Nanobody swaps at a helical site on a Flavobacterium DUF1896 protein

The target is a DUF1896 domain-containing protein from Flavobacterium, possibly a single domain of it, and the site is mostly helical. All structures and binding outcomes here are computed, not measured.

Target sequence: MEDLLKEKLWFYIIHNNPDLMFTLQEEYDVLGYLNEKVGSVKSLLEDMLSEDTPQYIIEEICLNILTEDLKPSRFIYLRSLLSEEFEKTYAAFQESGILTYEVINLIESCQPIFEAIGFTKENEEDPTLRNALIGQIADYLS

Starting nanobody: DVQLQESGGGLVQAGGSLRLSCAASGSLLSFDVVGWWRQAPGKEREFVARIRDYEEKKLADSVKGRFTISIDSAENTLALQMNRLKPEDTAVYYCFAINDGLYWGQGTQVTVSS

Predicted starting complex, target first:
Amino acid sequence: MEDLLKEKLWFYIIHNNPDLMFTLQEEYDVLGYLNEKVGSVKSLLEDMLSEDTPQYIIEEICLNILTEDLKPSRFIYLRSLLSEEFEKTYAAFQESGILTYEVINLIESCQPIFEAIGFTKENEEDPTLRNALIGQIADYLS
Amino acid sequence: DVQLQESGGGLVQAGGSLRLSCAASGSLLSFDVVGWWRQAPGKEREFVARIRDYEEKKLADSVKGRFTISIDSAENTLALQMNRLKPEDTAVYYCFAINDGLYWGQGTQVTVSS
Repeated sequence: MEDLLKEKLWFYIIHNNPDLMFTLQEEYDVLGYLNEKVGSVKSLLEDMLSEDTPQYIIEEICLNILTEDLKPSRFIYLRSLLSEEFEKTYAAFQESGILTYEVINLIESCQPIFEAIGFTKENEEDPTLRNALIGQIADYLS
Repeated sequence: DVQLQESGGGLVQAGGSLRLSCAASGSLLSFDVVGWWRQAPGKEREFVARIRDYEEKKLADSVKGRFTISIDSAENTLALQMNRLKPEDTAVYYCFAINDGLYWGQGTQVTVSS
């Protein structure tokens, strides 16, 4: 069960937080990270198994806990802004195969905005955050 | 075009105080967020403090209780009062402002000797 959770967590990271994926690979810490994260839900996992909880429910509950600190994703948010507000650039980056790298660079460029305003589940719809990020993307591309 | 200019940096003994100021070429009231970042030699930039909507203050945990951020509306300046300074506070301090983009000052050096 723990190995399955590690596989599903890694799959989630690859698709939703590729900036974290690259950091973990560069530091040779992929297995260490996954072991520590899944270890943090071991007590809950053991409790649910002792209660004969169906496996698909255990997976859903544990993965929600394991991915909670990965949400909201700065990568997904900036990629969406790029696709919505900079359509030609987005298409060009996709066609040339550099989209993921460019969005990761945008995370770095926008880091002061994310830190100063905050980026949480509660403020994903904050128009101040959105407008500031659109302006910073425009500056990055100029 | 927005220009931000920091002043008030310098050399100070550990335990001492320093007050930084940031003047803007336009009204600070035109920004949604104003604040301070710092960068020590060989380190990543670090958030220090900001004011949002002229009222809501946030300070980094490393400076809470020692630093105070404020706006002087009459002088159109942003201030950072730094008390009980430590050698680890040594950095270039940058004023920043946010509205439809992110604007930076040129930075002012703060050096805290042990």

Numbering is sequential along each chain, not by an antibody scheme. The site combines nonpolar target residues (P112, I113, A116, I117, A132) with polar ones (including E115, D126, T128, N131, Q136). Each round alters the incumbent, the best design so far. Swaps always refer to the binder.

Round 1. D32N, in CDR1, is predicted to bind worse. Both side chains pack against target T128, so the contacts do not explain the cost of replacing the acid with an amide. The starting design remains the incumbent.

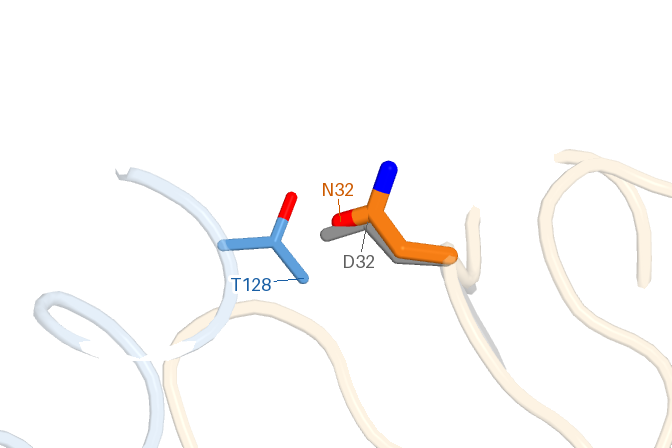
D32N beside target T128, with the old side chain gray, the new one orange and target residues blue. Throughout, dashed lines are the polar contacts of just the one model drawn; the text goes by what most predictions agree on, which may be fewer bonds.

Round 2. N99Y with L102F, both in CDR3, is strongly disfavored by the calculation. In the incumbent, N99 grazes target T128, N131 and A132, while L102 rests on P112, I113 and Q136. The variant has no reliable placement. Aromatic bulk may crowd the loop, but neither swap is isolated.

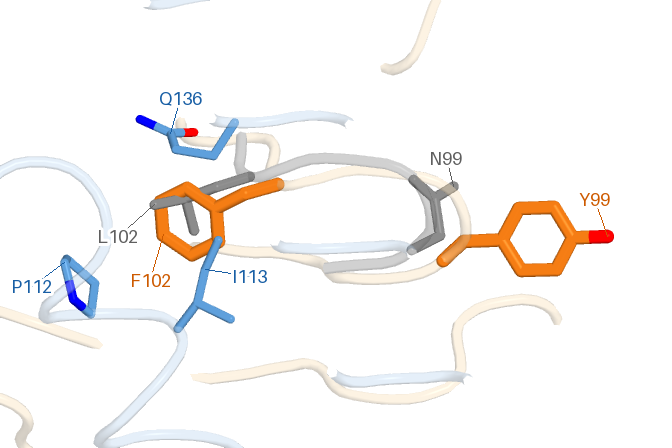
N99Y and L102F, with target P112, I113 and Q136.

Round 3. With G101A and L102E in CDR3, predicted affinity falls sharply. G101 lies lightly against target A132 and G135, leaving perhaps little room for a methyl group, and glutamate would bring charge to the nonpolar P112 and I113. Either could be responsible, and the model cannot dock the variant with confidence.

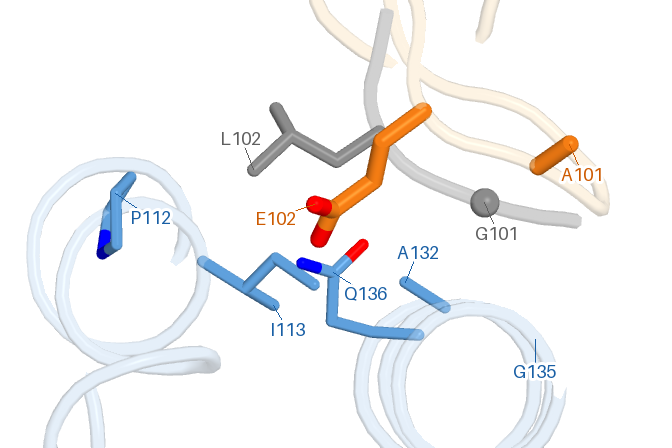
G101A and L102E laid onto the earlier design's pose, with target P112, I113, A132, G135 and Q136.

Round 4. G101P with L102Y is far inferior by the score. Again no dependable complex emerges. Proline restricts the backbone and removes its amide hydrogen, while tyrosine may be too large for leucine's place on target P112 and I113. Their effects cannot be separated.

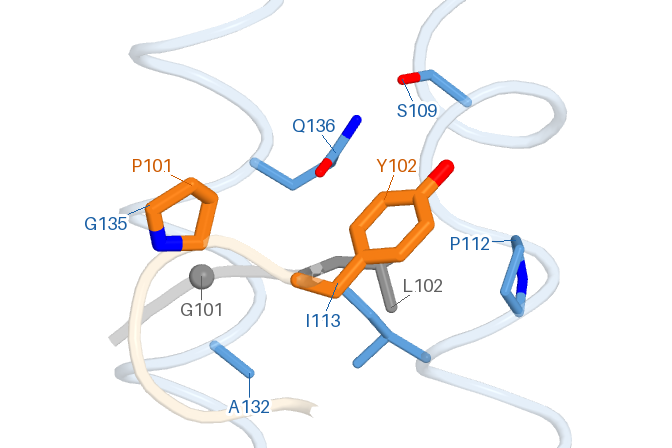
G101P and L102Y, with target S109, P112, I113, A132, G135 and Q136.

Round 5. D32S with F96L, in CDR1 and CDR3, underperforms badly in silico. The swaps shrink the side chains that meet target T128 and A116, respectively. Thinner packing is a plausible cause, but the binding mode is too uncertain to show which matters.

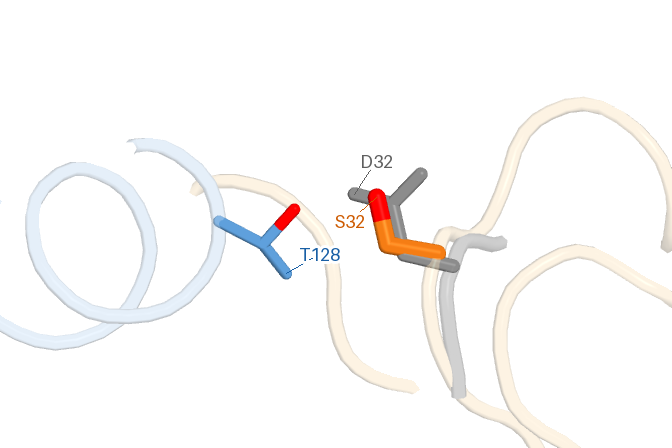
D32S, with target T128.

Round 6. D32P with D100Y, in CDR1 and CDR3, is predicted to bind better and becomes the incumbent. P32 keeps the packing on target T128, and Y100 packs on N131, which aspartate only brushed. Binder V33 now reaches target I117, and binder R52 gains packing and a hydrogen bond with T128. Binder W37, I98 and L102 lose their packing on Q111, I117 and Q136, respectively. A stiffer CDR1 and a broad aromatic face may both help, though neither can be credited alone.

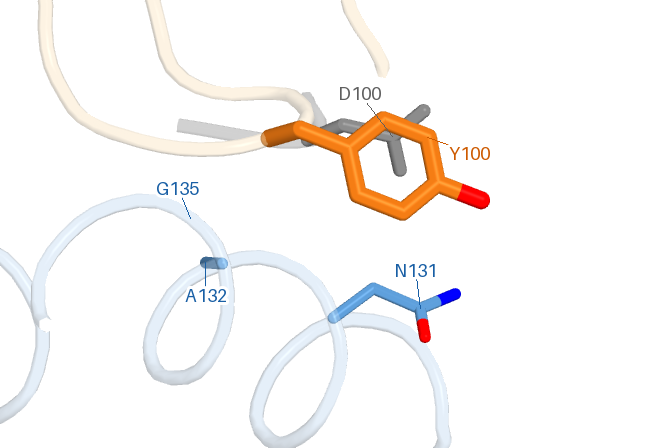
D100Y, with target N131, A132 and G135.

Round 7. R52Q with L102S, in CDR2 and CDR3, lowers predicted affinity greatly. Glutamine trades the salt bridge with target D126 for a hydrogen bond and no longer hydrogen-bonds to T128. Serine gives up leucine's packing on P112 and I113 and its backbone hydrogen bond to Q136. Binder R50 and D53 gain contacts, while W37, F47 and I98 lose some. Lost nonpolar packing may contribute, but the swaps are not separated.

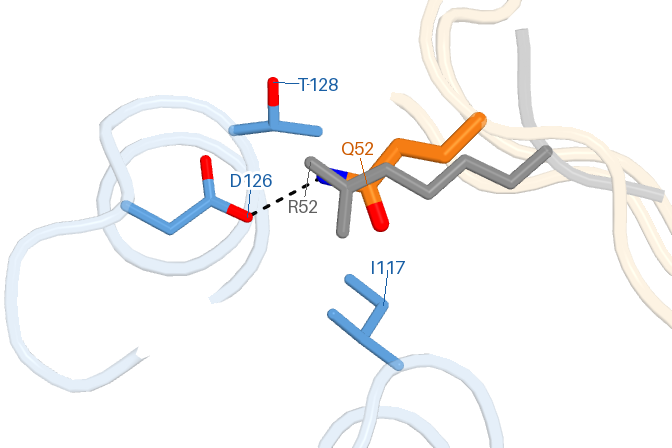
R52Q, with target I117, D126 and T128.

Round 8. P32R is inferior by the score. Arginine packs on target T128 and adds a hydrogen bond to it, yet in CDR3 both I98's packing and N99's backbone hydrogen bond with target A132 disappear. Proline may hold the neighboring loops in a more suitable arrangement.

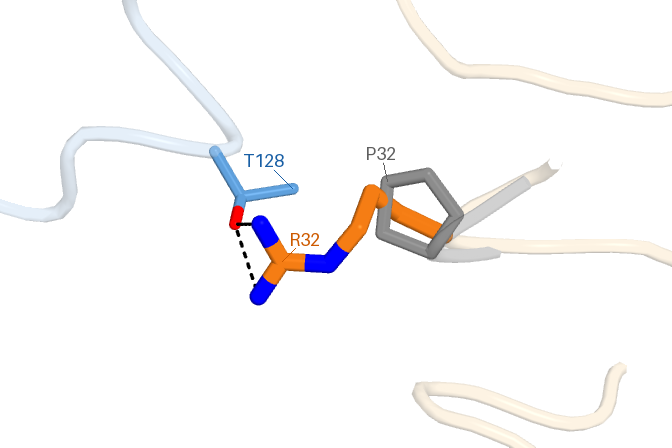
P32R, with target T128.

Round 9. I98L, in CDR3, is predicted to bind much worse. Leucine retains target I113 but exchanges A132 for I117. Binder R52 loses its packing on T128, and L102 its backbone hydrogen bond to Q136. Because these side chains are isomers, the position of the branch probably matters more than hydrophobicity.

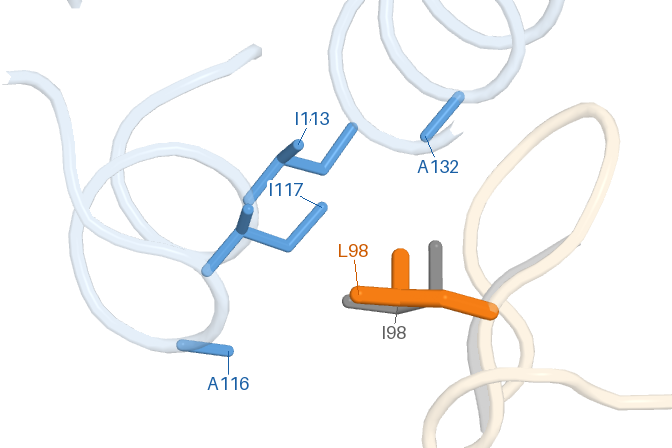
I98L, with target I113, A116, I117 and A132.

Round 10. R52Y leaves predicted affinity about level, and the incumbent stays. Tyrosine hydrogen-bonds to target D126 and packs on T128, although the salt bridge and the hydrogen bond to T128 are gone. A positive charge therefore seems dispensable if a large side chain can reach both residues.

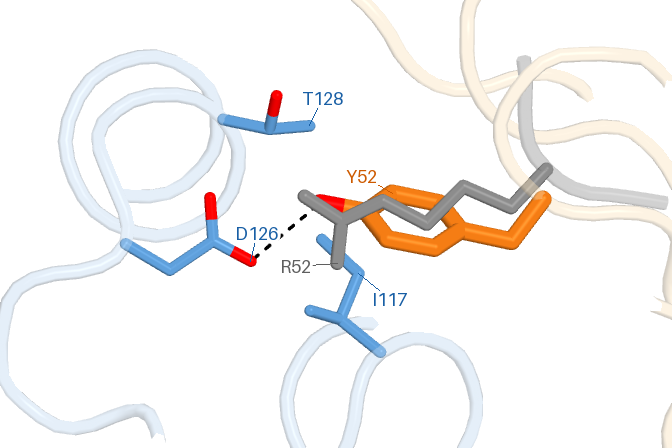
R52Y, with target I117, D126 and T128.

Round 11. The calculation disfavors Y100R. Arginine still packs on target N131 and also hydrogen-bonds to it, but binder R52 no longer packs on T128. A flat, rigid ring may suit this surface better than a flexible, charged chain.

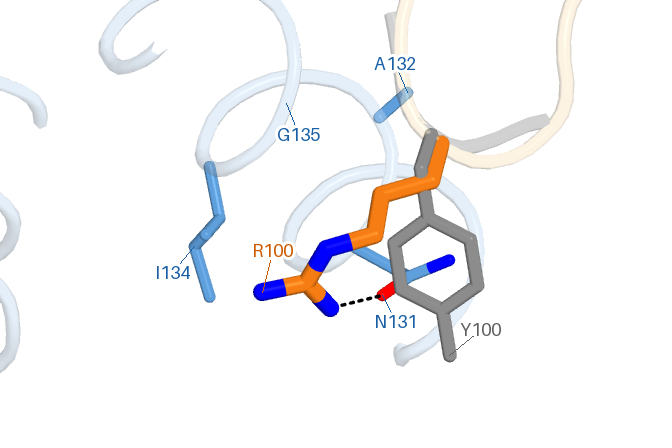
Y100R, with target N131, A132, I134 and G135.

Round 12. K58E with N99R, in CDR2 and CDR3, is far inferior in silico. Glutamate loses lysine's hydrogen bond to the backbone of target E115 and may be repelled by that acidic residue. R99 preserves the backbone pairing with A132. Binder I98 gains I117, while F47 and R52 lose packing on A116 and T128, respectively. Either swap could drive the decline.

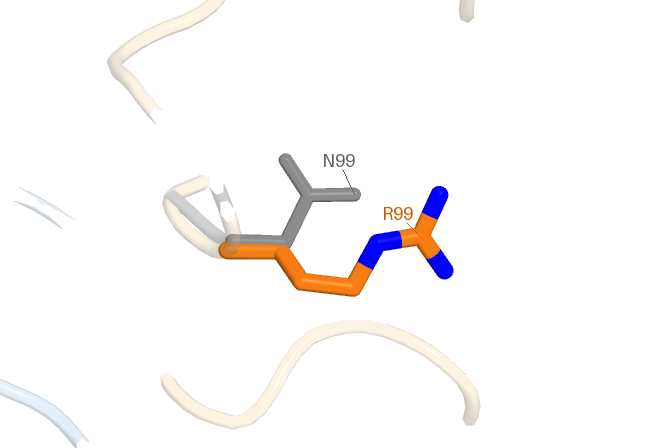
N99R, with no target residue close enough to be drawn.

Round 13. With L102I, predicted affinity rises, and the variant becomes the incumbent. Isoleucine keeps the packing on target I113 and the backbone hydrogen bond to Q136 but leaves P112. No added contact explains the gain. Branching nearer the backbone may steady CDR3 or fit I113 more closely.

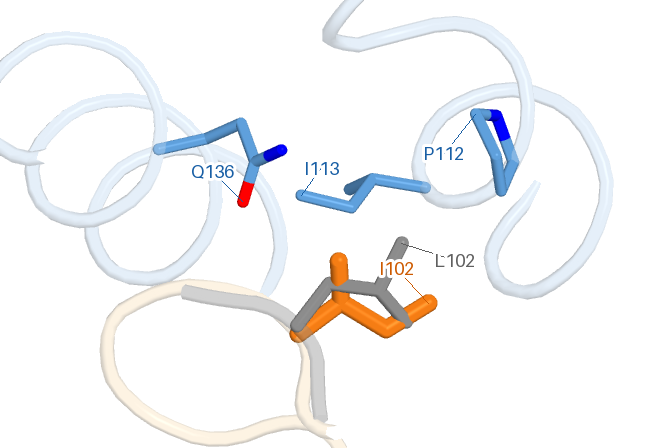
L102I, with target P112, I113 and Q136.

Round 14. I98L, now alongside I102, underperforms by a wide margin in silico. Leucine moves from target I113 to I117, and binder V33 loses its own contact with I117. As in round 9, isoleucine's particular shape appears to matter.

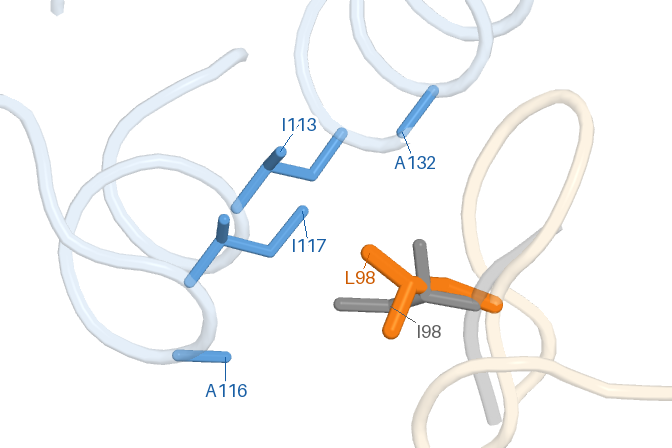
I98L, with target I113, A116, I117 and A132.

Round 15. Y100S with I102L is strongly disfavored by the calculation. Serine only skims target N131. Leucine regains P112 but lacks the backbone hydrogen bond to Q136, and binder N99 and G101 lose their backbone pairing with A132. The variant undoes the gain of round 13, and removing the ring probably loosens CDR3 further.

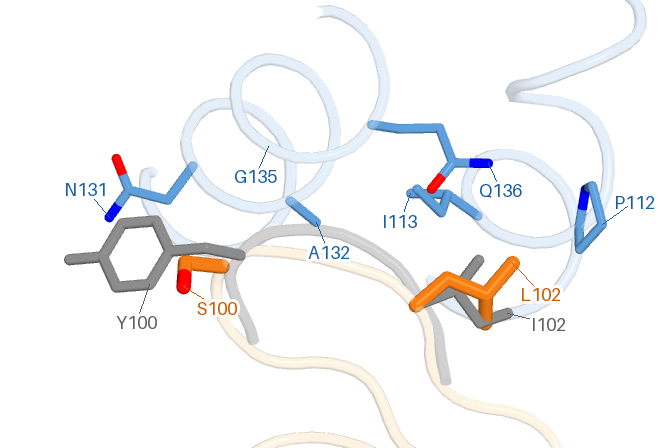
Y100S and I102L, with target P112, I113, N131, A132, G135 and Q136.

Round 16. V33T, in CDR1, is predicted to bind worse. Threonine resembles valine in shape and still packs on target I117. The likely cost is a polar hydroxyl replacing a methyl group beside a hydrocarbon side chain.

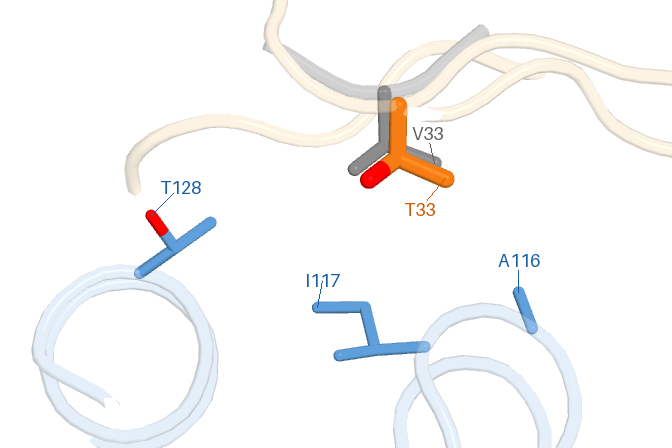
V33T, with target A116, I117 and T128.

Round 17. For I98L with Y100G, predicted affinity drops steeply. The swaps alter the residues that pack on target I113 and N131, and no credible complex is modelled. I98L is already costly alone, so glycine's share is unknown.

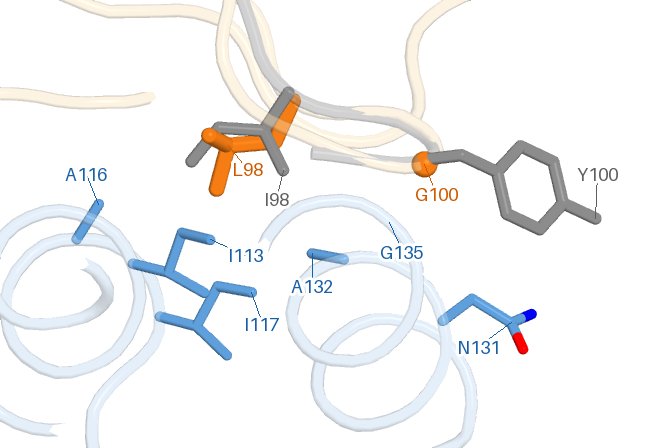
I98L and Y100G, with target I113, A116, I117, N131, A132 and G135.

The best design is the incumbent from round 13, carrying D32P, D100Y and L102I. It is predicted to bind far better than the starting nanobody, and its modelled interface is moderately confident.

Final sequence: DVQLQESGGGLVQAGGSLRLSCAASGSLLSFPVVGWWRQAPGKEREFVARIRDYEEKKLADSVKGRFTISIDSAENTLALQMNRLKPEDTAVYYCFAINYGIYWGQGTQVTVSS

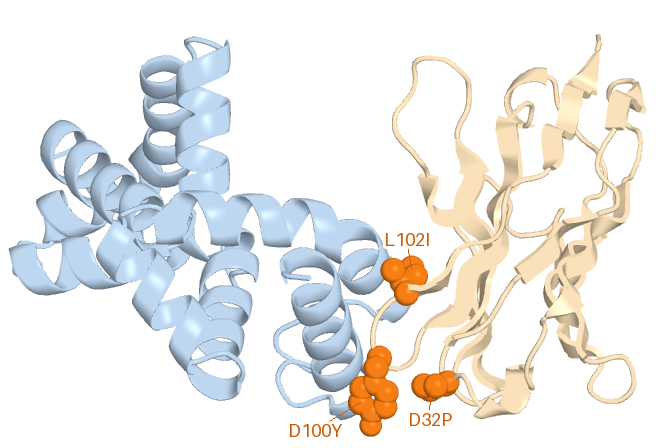
The final complex, with the target pale blue, the binder pale orange and side chains that differ from the start as orange spheres.

Against this target, the predictions favor closely fitted nonpolar side chains on the I113 and I117 patch: isoleucine at binder positions 98 and 102, and valine at 33. Binder W37, R45, F47, R50, F96 and W104 cover target P112, E115 and A116, although none is tested alone. CDR3 also hydrogen-bonds through its backbone to target A132 and Q136, which argues for keeping N99 and G101. At the polar edge, the predictions favor proline at binder 32 against T128, tyrosine at 100 against N131, and either arginine or tyrosine at 52 against D126.

They disfavor leucine at 98, a hydroxyl at 33, and arginine at 32 or 100, even though it adds a hydrogen bond. Aromatic, acidic or small polar residues at 102 also warrant caution, although each appears only with a second swap.